Biochemist: The target is a galectin from Acanthomorphata, possibly a single domain of it: MKVKDMTFKEGQEFKVRIKPDGDCNSFAINIGHDSENIAMHFNPRFDSNAIVCNHLSGGSWGDEQREGFLPFTRGEECKFYINFNNEQFYIKLPDGSMMNFPNRLGDVKYKYFDVSGDARIVGIKIK

The starting antibody Fv, numbered sequentially along each chain, is: VH: QVQLQESGPGLVKPSQTLSLTCSFSGFSISTRGIAGGWIRQPSGKGLEWLAYIKSSGKKYYNPSLKSRLTISKDTSKNQVSLKITSVTAADTAVYFCARIEMGTLDYWGQGTLVTVSS VL: DIQMTQSTSSLSASVGDRVTITCRASQRNGFVAAWYQQKPGKAVKLLIYYADTLQSGVPSRFSGSGSGTDYTLTISSLQQEDFATYFCQQSLKLPWTFGQGTKLEIK

Folding the sequences together gives this model.
């Protein structure tokens, strides 16, 4: 699923409501400029009980960042929040815990969003 | 048990360099995602962030004091240090070090008073 | 720079009271805000991070709320040990900045 005509700017809150499928292996949220330039690939993986993040620049993936926790539950609707600045993305996870990922592209606004994998988007809001 | 301890000179004369050291215990400043930083509080006034240094060694300074500040770390001693050059009476404050995780100052030292006086 | 404003510098209350302390950011700050407790001669203590998440070891009578520009710290039933100065802080954008503090005093 791709989302058009939304702009995510520094200081805004990107709220995601999502329901992983009952047999979900993984899902991903991408925030960037286009399909080849992604500032944050946020990829919860049920099959490895981890969250994997990366960036995509000119179609090439960078170094992975892997977290050994997964505060998402298959079949259950949840919500999480993303803020960012030119250096960092800040993610508030469904259980209230936090993580970050460097903003390797370094920009202060992004217009490209997509969601992939075994999950249904219930809602997206930028405020 | 996480503990932070500031060490400083107590009294510094104007125009001299103020040097501060923070010793950490219960964790390593080399741990990924961990940073060390410095905050000060003049008497009866608010808190002012001064600088922090990431485990990678990348350094960040408050622009208002940037030309006078130097932050460094010594991983073998598990210490972070701050220098402030050309001090004046306006630099009189309690100086705190803190551990930083994800932009949050989750542990602070008790602070050390530094007075700039002739 | 993002300025954090605590409009109330001092607040009087009694043990058992519900207390609310407010903080406003000068521009949108999202949820990247924290609350700290300061007592004389003691290390500053983190209470709330990411606007509403309670730090481990902090009593459940403390809670935080807010996003965007407006944040609150609430103490649901004030205890004797809660008389202190409380600071909000943003860490979204450098320089990191703190509110001026709200001193909570016994009535």

Structural biologist: All structures and binding effects here are computed predictions, not experimental measurements.

Biochemist: What does L to E at position 92 of VL do?

Structural biologist: VL L92 has a backbone hydrogen bond with target N85. The variant comes out behind the starting design in the prediction. It cannot be placed reliably, so the cause is uncertain, but burying a charge in place of leucine may be costly.

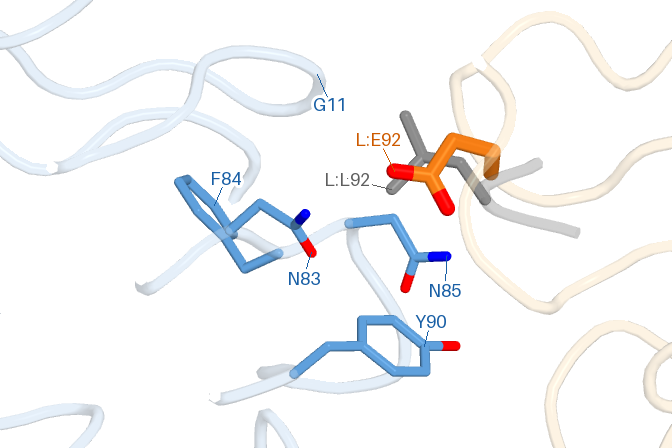
VL L to E at position 92 near target G11 and N85, with the old side chain gray, the new one orange and target residues blue. In every panel, a dashed line is a polar contact in that particular model; a bond that most other predictions lack is treated as absent in the text.

Biochemist: And D to S at position 52 of VL?

Structural biologist: VL D52 forms a salt bridge with target K92. Predicted affinity falls, and the binding geometry becomes uncertain. A neutral serine presumably cannot replace the charge pairing with that lysine.

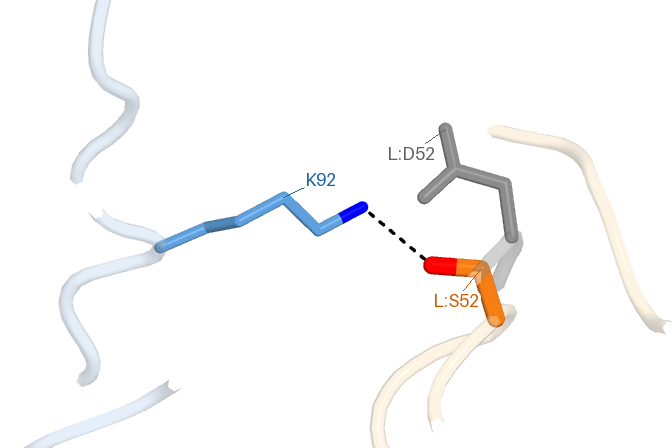
VL D to S at position 52, beside target K92.

Biochemist: How about N to I at position 29 of VL?

Structural biologist: VL N29, in CDR-L1, hydrogen-bonds through its backbone to target N83. This variant is a far better predicted binder and becomes the current lead. That bond persists, VH E101 gains contact with target M98, and VL Y50 loses its backbone bond to target K92. These shifts hardly explain so large a gain; perhaps the branched isoleucine steadies the loop.

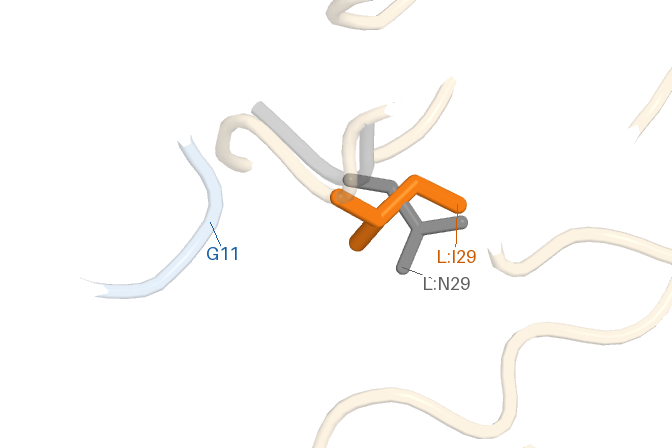
VL N to I at position 29, near target G11.

Biochemist: With that carried forward, what about S to K at position 91 of VL?

Structural biologist: The backbone of VL S91 bonds to target Y90. The variant is far inferior by the score. The bond survives, but VH R32 loses its salt bridge to target E67, and VH E101 leaves target M98. The long, charged lysine may disturb how VH sits against the target.

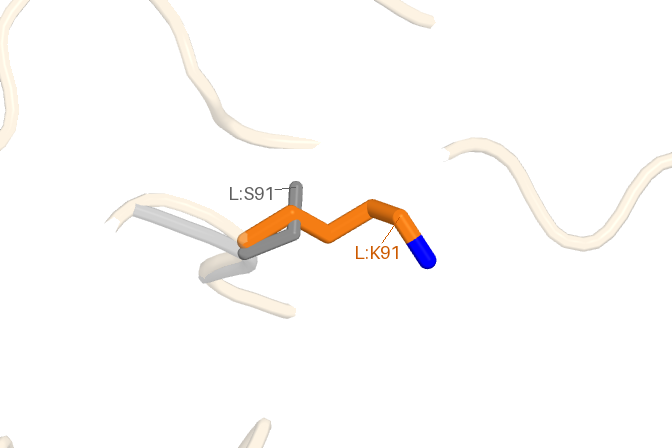
Close-up of VL S to K at position 91.

Biochemist: What happens with L to M at position 94 of VL?

Structural biologist: VL L94 only grazes target E87. Predicted affinity is about level, so leucine stays. Methionine finds no lasting contact, although VL Y50 regains its bond to target K92 and VL T53 meets target G96. The position seems peripheral.

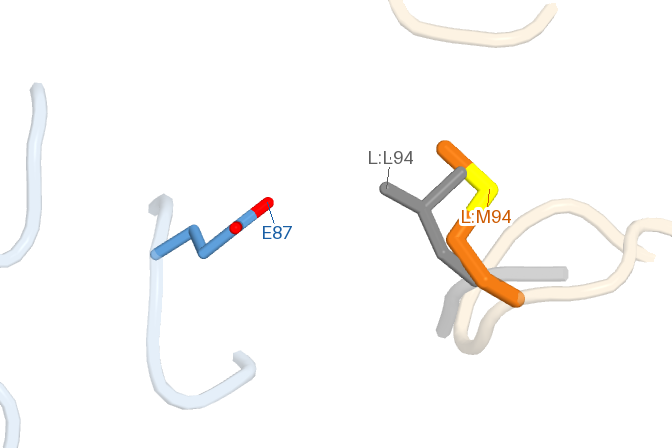
VL L to M at position 94, with target E87.

Biochemist: And F to V at position 31 of VL?

Structural biologist: VL F31 nestles among target E13, Y81, I82, N83, Y90 and K92, all on strands. Predicted affinity falls steeply, and no dependable binding arrangement emerges. Valine is probably too small to cover the surface the ring occupies.

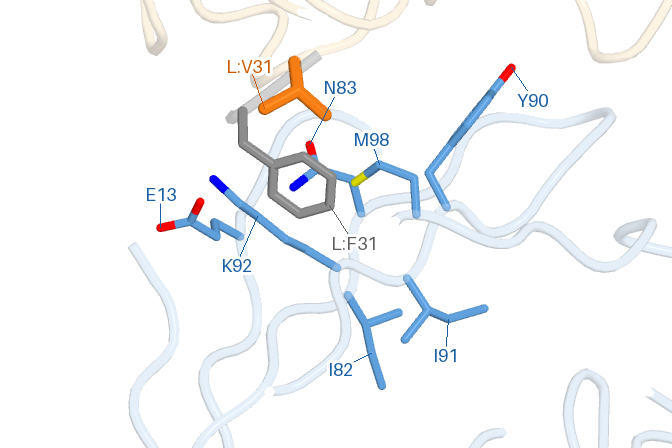
VL F to V at position 31, among target E13, N83, Y90 and K92.

Biochemist: What about F to Y at position 31 of VL?

Structural biologist: The phenylalanine starts from the same contacts, and this variant also comes out far behind in the prediction. Its placement is unresolved. Tyrosine adds only a hydroxyl, which suggests that the site lacks either room or a hydrogen-bond partner for it.

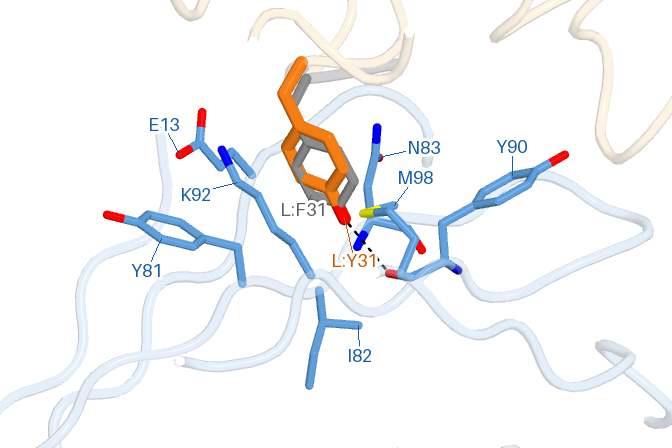
VL F to Y at position 31, among target Y81, I82, Y90 and K92.

Biochemist: How does G to Y at position 30 of VL fare?

Structural biologist: VL G30 and target G11 share a backbone-to-backbone hydrogen bond. The variant is a far poorer predicted binder, with no trustworthy model of its complex. Backbones this close probably leave no space for a ring.

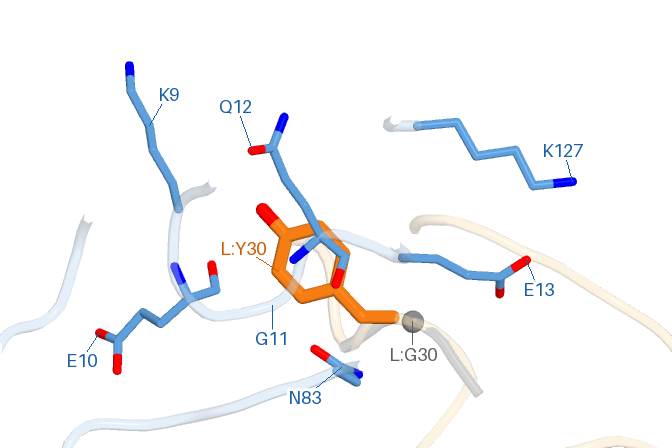
VL G to Y at position 30, overlaid on the current lead's pose near target G11, Q12 and E13.

Biochemist: And Y to R at position 60 of VH?

Structural biologist: VH Y60, in CDR-H2, brushes target E87. The variant roughly ties by the score and is not kept. Arginine forms a salt bridge with target E87, while VH E101 loses contact with target M98. The new pairing may only repay the cost of taking both charges partly out of water.

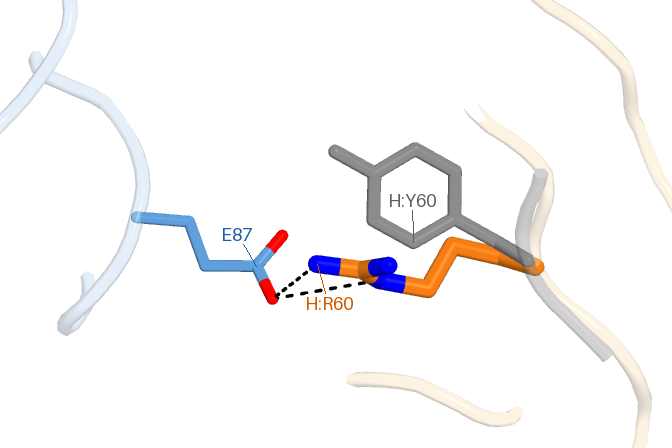
VH Y to R at position 60, beside target E87.

Biochemist: What does G to L at position 30 of VL do?

Structural biologist: This again replaces the glycine bonded to target G11. The result is far inferior by the score, and its contacts cannot be assigned reliably. Together with tyrosine, this suggests that the loop needs glycine's small size or its unusual backbone freedom.

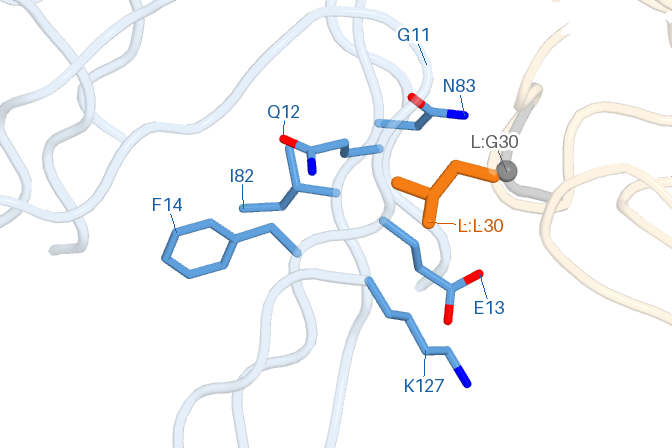
VL G to L at position 30, overlaid on the current lead's pose near target G11, E13 and N83.

Biochemist: And Q to R at position 55 of VL?

Structural biologist: VL Q55 has no persistent contact with the target. Predicted affinity is essentially unchanged, and glutamine stays. Arginine finds no partner either, so the position probably lies outside the interface.

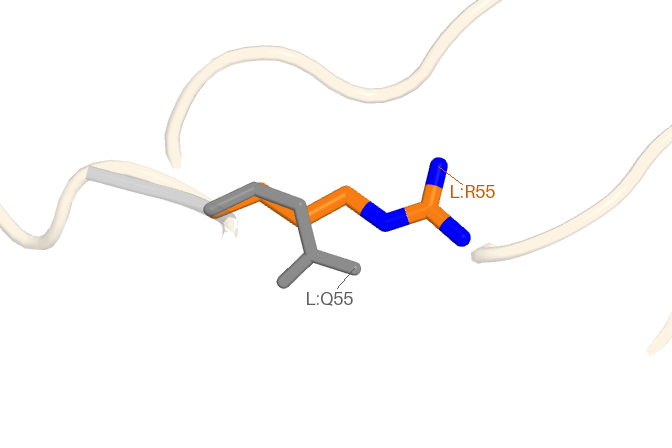
Close-up of VL Q to R at position 55.

Biochemist: What about V to G at position 32 of VL?

Structural biologist: VL V32 rests against target N83 and Y90. The variant comes out about even in the prediction, so valine stays. Glycine only skims target N83. Target M98 gains contact with VL F31 but loses VH E101 and VL Y49, and VL Y50 no longer lies against target K92. Repacking may offset the missing side chain.

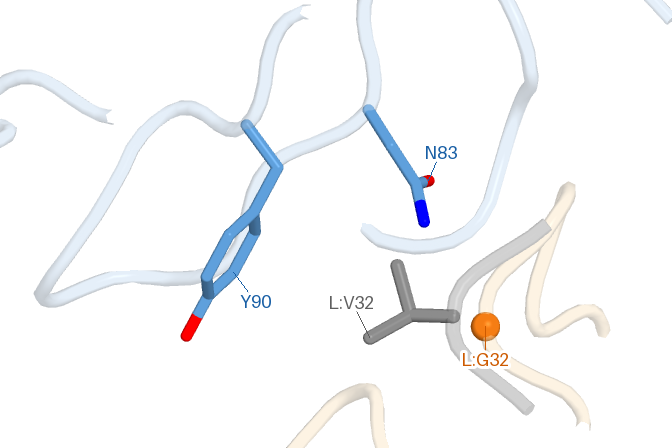
VL V to G at position 32, with target N83 and Y90.

Biochemist: How does T to I at position 53 of VL turn out?

Structural biologist: VL T53, in CDR-L2, makes glancing contact with target K92 and G96. Predicted affinity rises, making this the current lead. Isoleucine settles against target M98, which VH E101 and VL Y49 give up. VL Y50 regains its backbone bond to target K92, and the bond to target N83 passes from VL I29 to VL F31. A compact, nonpolar side chain likely suits the methionine better than threonine does.

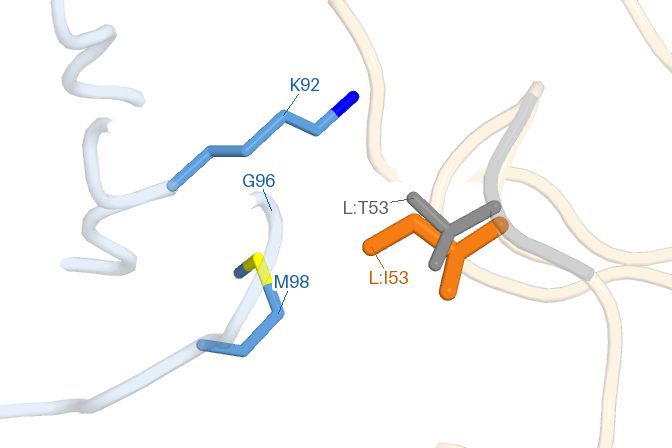
VL T to I at position 53, near target K92, G96 and M98.

Biochemist: On that background, what about G to D at position 103 of VH?

Structural biologist: VH G103, in CDR-H3, has no stable target contact. The variant is superior by the score and takes over as the current lead. Aspartate lies against target Y90 and hydrogen-bonds to it, while the backbone bond to target N83 returns from VL F31 to VL I29. A carboxylate is a good acceptor for a tyrosine hydroxyl, which plausibly explains the gain.

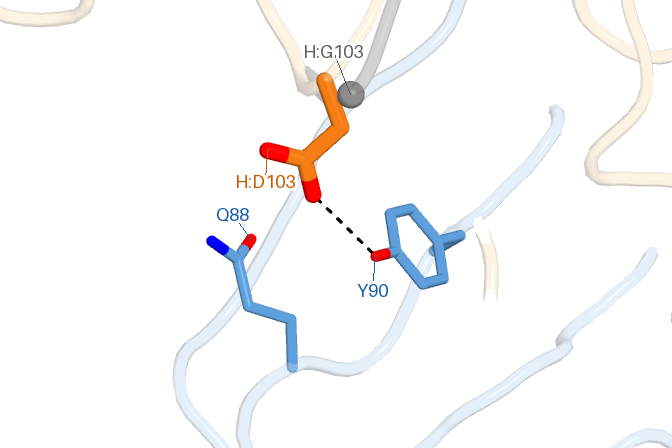
VH G to D at position 103, with target Q88 and Y90.

Biochemist: And F to L at position 31 of VL?

Structural biologist: The ring still contacts target E13, Y81, I82, N83, Y90 and K92. Predicted affinity falls sharply. Leucine keeps only target E13. Target N83 loses VL I29 and V32, and VL Y50 loses its bond to target K92. New hydrogen bonds join VL R28, G30 and G68 to target K127, N83 and E13, respectively, apparently without compensating. The site seems to need phenylalanine's flat shape as well as its nonpolar character.

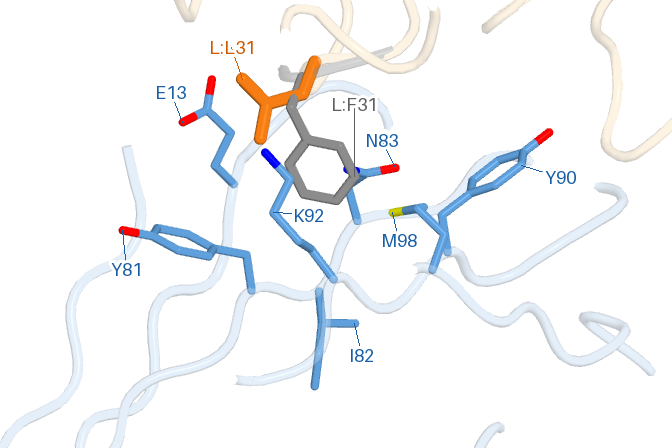
VL F to L at position 31, among target E13, Y81, N83 and Y90.

Biochemist: What happens with I to F at position 53 of VL?

Structural biologist: VL I53 now sits against target K92 and M98. The variant is a poorer predicted binder. Yet phenylalanine keeps both contacts and adds target G96 and S97, while VL R28 bonds to the backbone of target K127. The contacts don't explain the decline, though the larger ring may introduce strain.

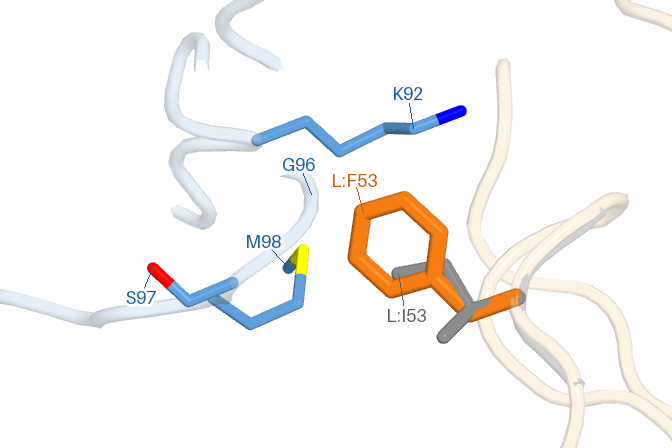
VL I to F at position 53, near target K92, G96, S97 and M98.

Biochemist: And R to S at position 28 of VL?

Structural biologist: VL R28 lightly contacts target G11, Q12 and K127. The variant comes out behind in the prediction, even though serine hydrogen-bonds to the backbone of target G11. Arginine's reach or charge may be worth more than that bond.

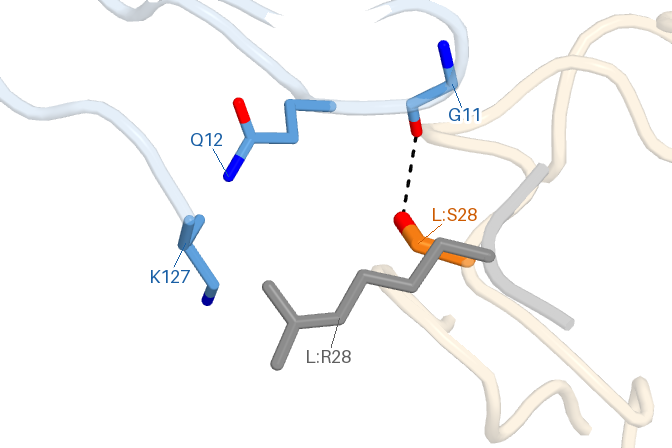
VL R to S at position 28, with target G11, Q12 and K127.

Biochemist: Which design ranks highest overall?

Structural biologist: The one combining N to I at position 29 and T to I at position 53 of VL with G to D at position 103 of VH. It is a far better predicted binder than the start, and its interface is modelled with confidence. Its sequence is: VH: QVQLQESGPGLVKPSQTLSLTCSFSGFSISTRGIAGGWIRQPSGKGLEWLAYIKSSGKKYYNPSLKSRLTISKDTSKNQVSLKITSVTAADTAVYFCARIEMDTLDYWGQGTLVTVSS VL: DIQMTQSTSSLSASVGDRVTITCRASQRIGFVAAWYQQKPGKAVKLLIYYADILQSGVPSRFSGSGSGTDYTLTISSLQQEDFATYFCQQSLKLPWTFGQGTKLEIK

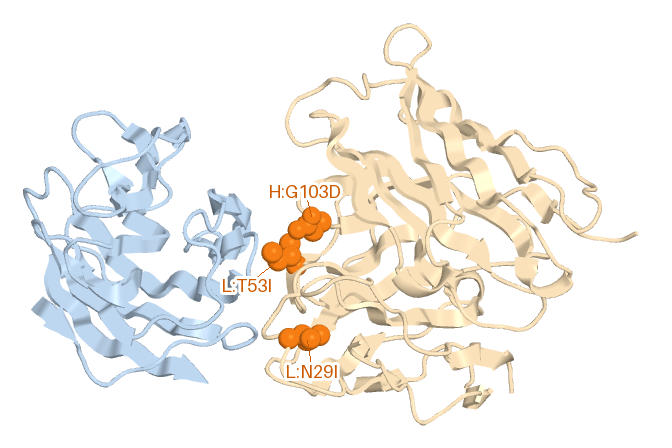
The whole final complex, with the target pale blue, the binder pale orange and side chains that differ from the start as orange spheres.

Biochemist: So what does this target want from a binder?

Structural biologist: The predictions favor a close fit by CDR-L1: phenylalanine at VL 31 against the target strands around N83 and Y90, and glycine at VL 30 beside target G11. Isoleucine is preferred to asparagine at VL 29, possibly for loop shape.

Around target M98, they favor a nonpolar cover from VH M102, VL Y50 and a medium-sized side chain such as isoleucine at VL 53. Aspartate suits VL 52, facing target K92, and VH 103, facing target Y90. VL L92 lies against target G11 and N85, and VL K93 pairs with target E10, although no variant tests that pair.

They disfavor bulk at VL 30, valine, leucine or tyrosine at VL 31, and lysine at VL 91 most strongly. Glutamate at VL 92, phenylalanine at VL 53 and serine at VL 28 or 52 also lower predicted affinity. The mutations at VL 32, 55 and 94 and VH 60 matter little. Overall, the predictions favor side chains of matching size and chemistry over simply adding contacts.